User: What surface of the target does this nanobody cover? The target is BH1714 protein from Halalkalibacterium halodurans.

Target sequence: MTVREHFFNMLEKVDQTLSEVEEQFEDGLRVGAYDDVAYHEAQLRLEQLNQELEGIVKSATPEQKEELERAVRQIRQLENRMILKR

Starting nanobody: QVQLQESGGGLVQAGGSLRLSCAASGGTSSRTLMAWFRQAPGKAREFAAGILVRFGYTDYEDSVKGRFTISRDNAKNTMYLQMNSLKPEDTAVYYCAAGSPGSGGYRSMDGKESYWGKGTQVTVSS

Reply: It covers a helical face where hydrophobic target residues, including F8, L11, V14 and A71, lie among acidic ones such as E12, D15 and E22. Numbering is sequential along each chain. The structures and all effects on binding are computed, with nothing measured.

User: The first step is G104K, in CDR3. What happens?

Reply: G104 has no steady contact with the target. Lysine is predicted to weaken binding, and no reliable pose emerges. Contacts don't explain this, though the loop may need glycine's flexibility.

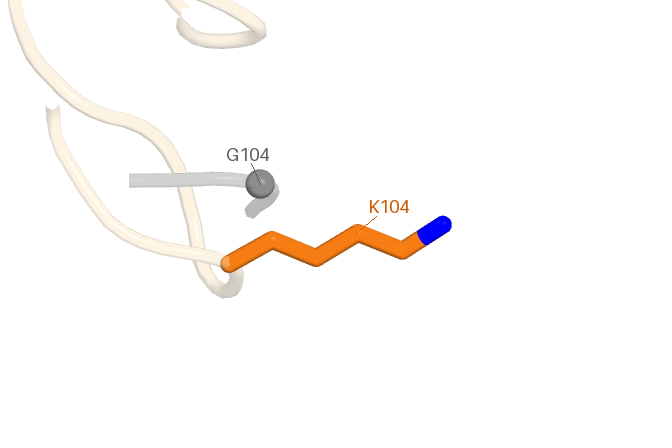
G104K is shown with no target residue near enough to draw; close-ups color the old side chain gray, the new orange and the target blue. The close-ups each come from a single predicted structure, whose polar contacts are dashed; the discussion ignores those that don't recur across predictions.

User: What about L52I, F55L and G104K together?

Reply: In CDR2, L52 rests on target F8, L11 and E12. F55 covers target L11, V14, D15 and A71, and its backbone hydrogen-bonds to R70. Computed binding falls sharply, leaving the pose uncertain. The drop exceeds that of G104K alone, suggesting that one or both CDR2 edits contribute.

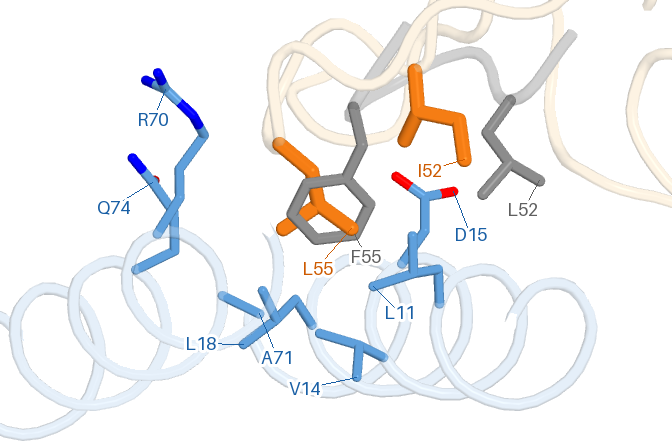
F55L and L52I appear with target L11, V14, D15 and A71.

User: And T32I, in CDR1?

Reply: T32 hydrogen-bonds to target E12 and lies against D15 and Q16. The result is a large predicted loss, with no dependable pose. Isoleucine probably suits this polar spot poorly, being bulkier and unable to hydrogen-bond through its side chain.

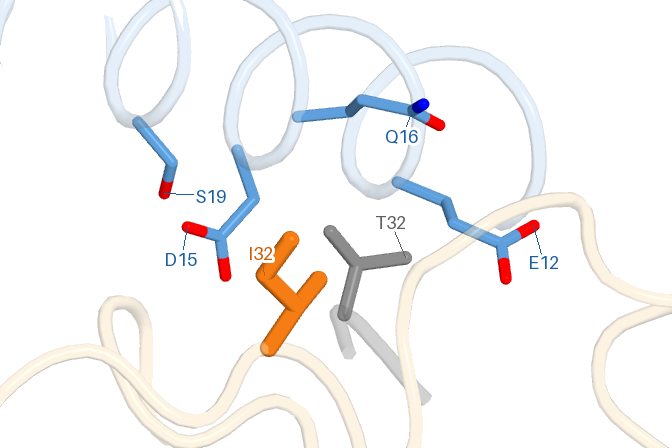
T32I is shown beside target E12, D15, Q16 and S19.

User: Suppose T32I comes with R107I?

Reply: R107, in CDR3, forms a salt bridge with target E5. Predicted binding is again greatly reduced and the placement unclear. T32I does as much alone, so this says little about position 107.

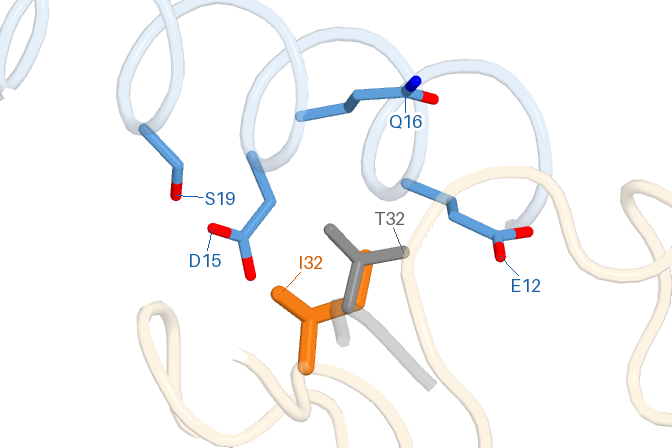
T32I is shown near target E12, D15, Q16 and S19.

User: How do T32G, F55L and R107L fare?

Reply: The old residues touch target E12, the patch around L11, and E5, respectively. The combination is predicted to strengthen binding and becomes the running best.

The pose shifts. G32 only grazes target D15, and L107 makes no lasting contact. L55 covers the same patch as phenylalanine, with backbone hydrogen bonds to target D15 and Q74. Binder L52 gains contact with D15, while binder R54 loses its salt bridge there. Smaller side chains may let the loops settle differently, but no single edit can be credited.

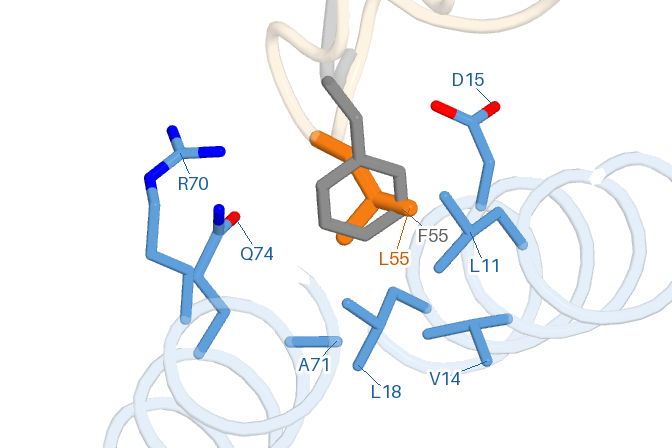
F55L appears among target L11, V14, D15, A71 and Q74.

User: What do V53K, L55H and Y106L do from there?

Reply: V53 brushes target D15, L55 covers the hydrophobic patch, and Y106 leans on target F8. Computed binding goes down. K53 gains a backbone hydrogen bond to target D15, but H55 leaves V14 for E67 and R70, and L106 gives up F8. Poorer hydrophobic coverage is a plausible cause.

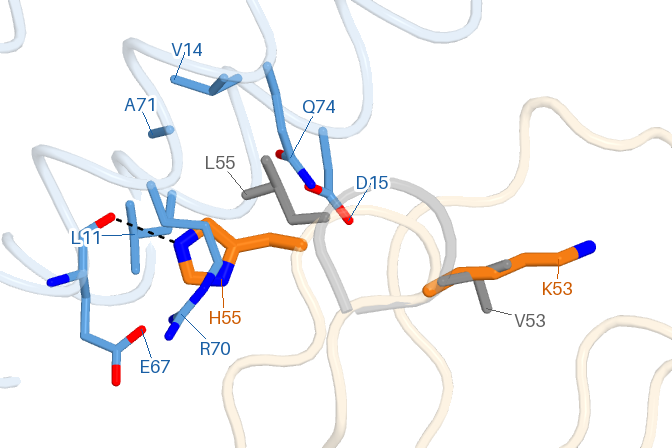
L55H and V53K are shown with target L11, D15, E67 and R70.

User: And V53L, L55F and P101V?

Reply: V53 and L55 sit as before, while P101, in CDR3, touches target E12 and Q16. Predicted binding is much reduced. L53 has no steady contact, and V101 gains a backbone hydrogen bond to target E12 but leaves Q16. F55 covers the patch without the backbone bonds to target D15 and Q74, which may account for part of the loss.

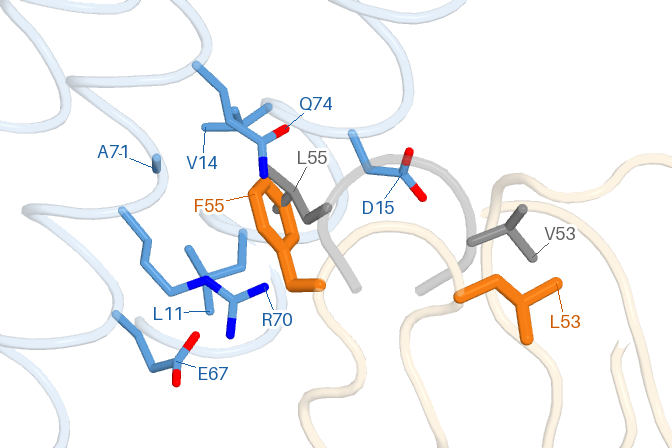
L55F and V53L appear with target L11, V14, D15 and Q74.

User: What about L52S with D59I?

Reply: L52 contacts target F8, L11, E12 and D15, and D59 makes a salt bridge with target R4. The pair is predicted to weaken binding greatly, and the pose is unresolved. Losing hydrophobic bulk, the charge pair, or both could be responsible.

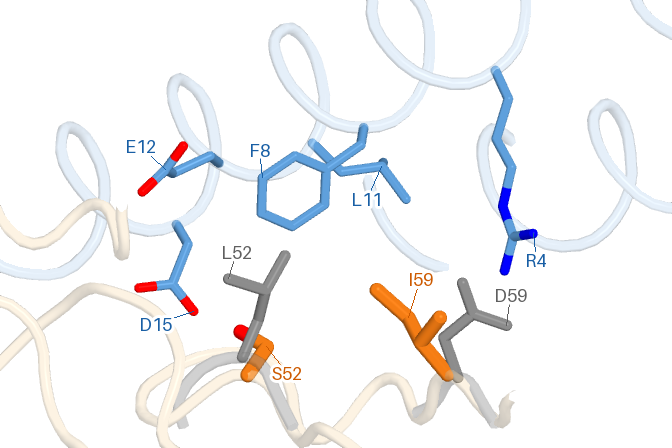
L52S and D59I are overlaid on the earlier pose, with target R4, F8 and L11.

User: How about R31L, V53L and P101V?

Reply: R31, in CDR1, lies on target S19 and pairs with E23. V53 skims target D15, and P101 meets E12 and Q16. Computed binding drops steeply, with no trustworthy pose. Leucine cannot keep the salt bridge, though the edits' effects are not separable here.

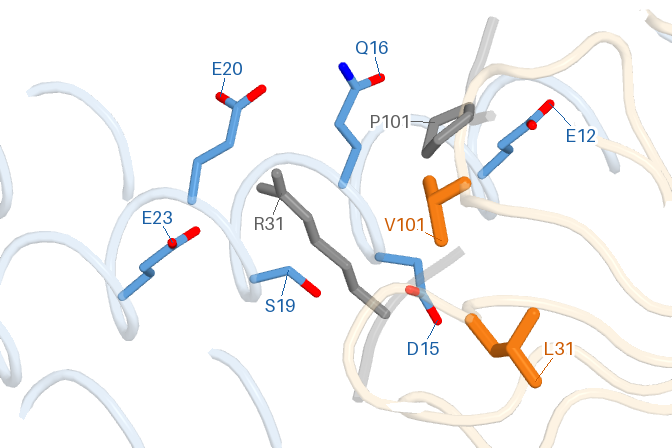
P101V and R31L are shown with target E12, Q16, S19 and E23.

User: And R31V, L52F and G105F?

Reply: R31 pairs with target E23, L52 sits on F8 and L11, and G105 has no stable contact. This brings a large predicted loss and an uncertain placement. Two new rings may crowd the interface, and the salt bridge is removed too.

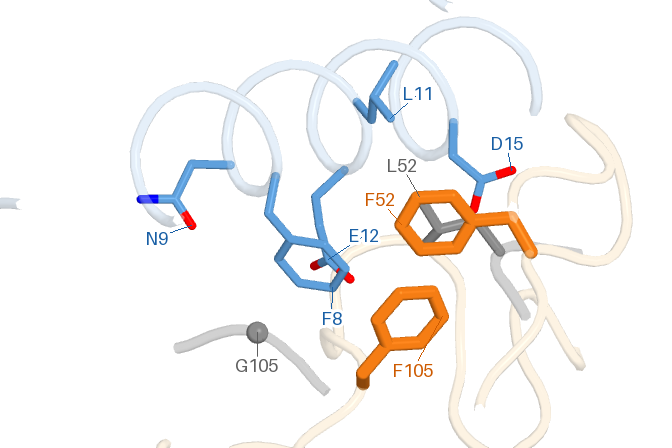
L52F and G105F appear beside target F8, N9, L11, E12 and D15.

User: What does L52V with G102Q give?

Reply: L52 spans target F8, L11, E12 and D15, and the backbone of G102 hydrogen-bonds to E12. Predicted binding is reduced. Both positions lose target E12, binder R54 and L55 lose their hydrogen bonds to Q74, and binder Y106 leaves F8. A shorter side chain or a stiffer loop may unsettle the fit.

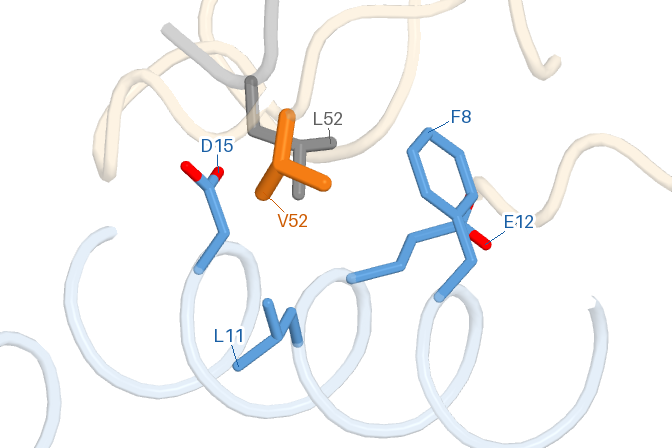
L52V is shown against target F8, L11, E12 and D15.

User: And R54L with Y106I?

Reply: R54 forms a salt bridge with target E22, touches L18, and hydrogen-bonds to Q74 and, through its backbone, D15. Y106 rests on target F8. Computed binding goes far down, and no clear pose remains. Leucine likely cannot replace arginine's reach and charge, and losing the tyrosine ring may add to the cost.

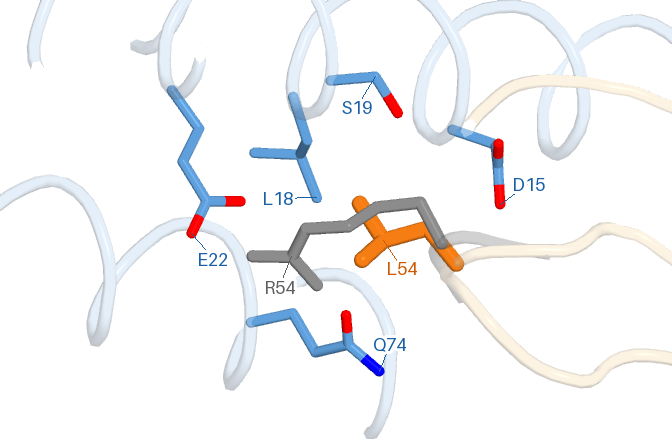
R54L appears with target D15, L18, S19, E22 and Q74.

User: What happens with V53L and D110E?

Reply: V53 makes only glancing contact with target D15, and D110, in CDR3, has no steady partner. Predicted binding is improved, and both edits join the running best. The contacts are essentially unchanged and don't explain the gain.

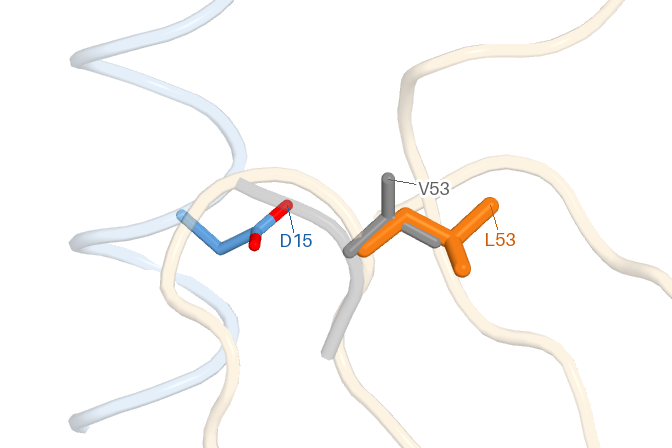
V53L is shown next to target D15.

User: What about P101V by itself?

Reply: P101 now touches target Q16. The step is a predicted loss, although V101 keeps Q16 and adds E12. Proline's rigidity may matter more to the loop than the extra contact.

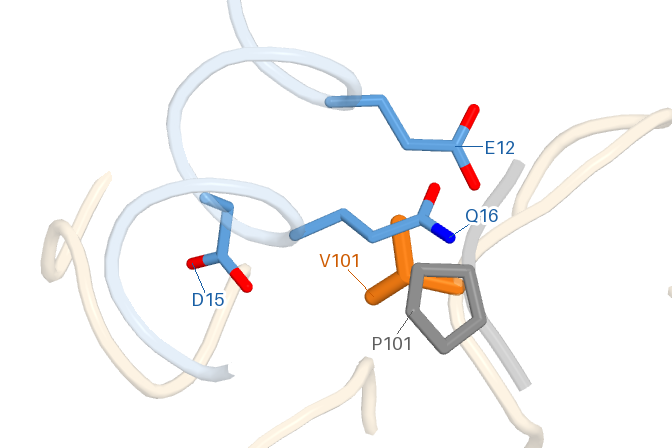
P101V appears with target E12, D15 and Q16.

User: And P101V along with R31L and L55F?

Reply: P101 meets target Q16, R31 pairs with E23, and L55 covers the patch while bonding to D15 and Q74. The trio is predicted to weaken binding severely, with no settled pose. That exceeds the loss from P101V alone, suggesting that R31, L55 or both are worth keeping.

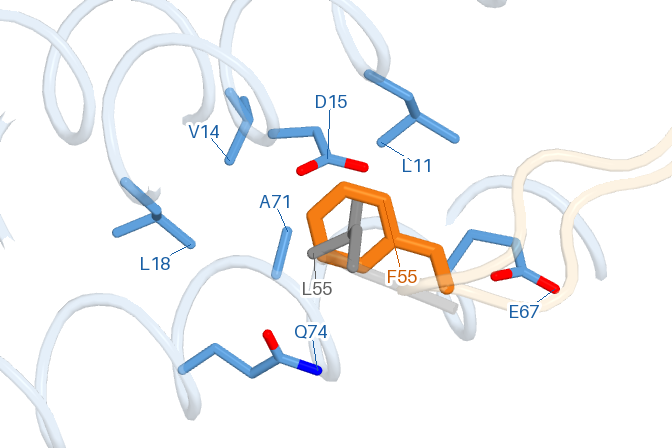
L55F is shown among target L11, V14, D15, A71 and Q74.

User: What does L107W do?

Reply: L107 hardly reaches target E5. Tryptophan gives a large predicted gain and enters the running best. W107 lies against target F8, binder Y106 gains contact with R4, and binder L52 loses E12. The broad indole ring probably buries hydrophobic surface that leucine does not reach.

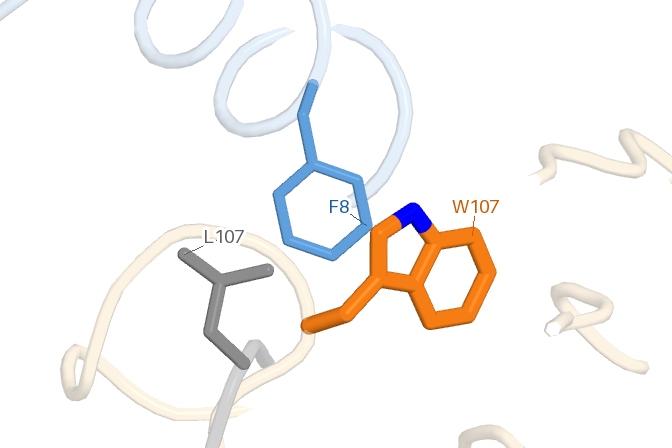
L107W is shown with target F8, with the old binder overlaid on the new pose.

User: Which design is best overall?

Reply: The one carrying T32G, V53L, F55L, R107W and D110E. Its predicted binding is far better than the start's, and its interface is modelled with confidence.

Final sequence: QVQLQESGGGLVQAGGSLRLSCAASGGTSSRGLMAWFRQAPGKAREFAAGILLRLGYTDYEDSVKGRFTISRDNAKNTMYLQMNSLKPEDTAVYYCAAGSPGSGGYWSMEGKESYWGKGTQVTVSS

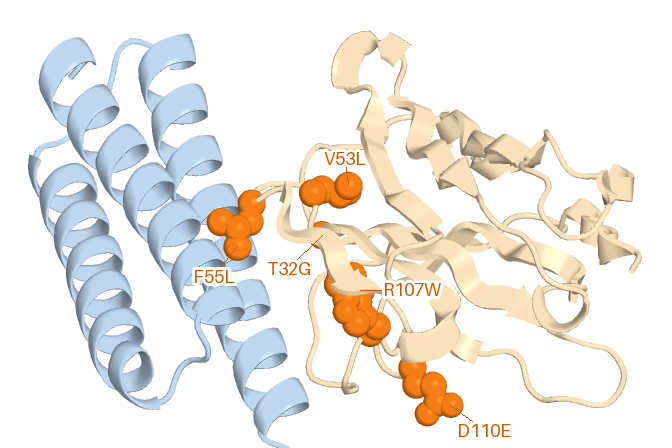
The final complex has the target pale blue, the binder pale orange and the changed side chains as orange spheres.

User: So what does this target want from a binder?

Reply: The predictions favor a hydrophobic center ringed by complementary charges. Binder L52, L55 and Y57 cover the patch around target L11, with L55 also making backbone hydrogen bonds to D15 and Q74. Aromatic Y106 and W107 cover target F8, and the tryptophan is the only gain traced to a single edit.

At the rim, binder R31, R54 and K112 pair with target E20 and E23, E22, and E12, respectively, while binder D59 and D62 meet target R4. These roles are inferred from contacts and combined edits.

The predictions disfavor isoleucine at binder position 32, lysine at 104 and valine at 101, each of which loses on its own. Designs that replace L52 or Y106, or make positions 31, 54 or 59 hydrophobic, also lose, though always with other edits present.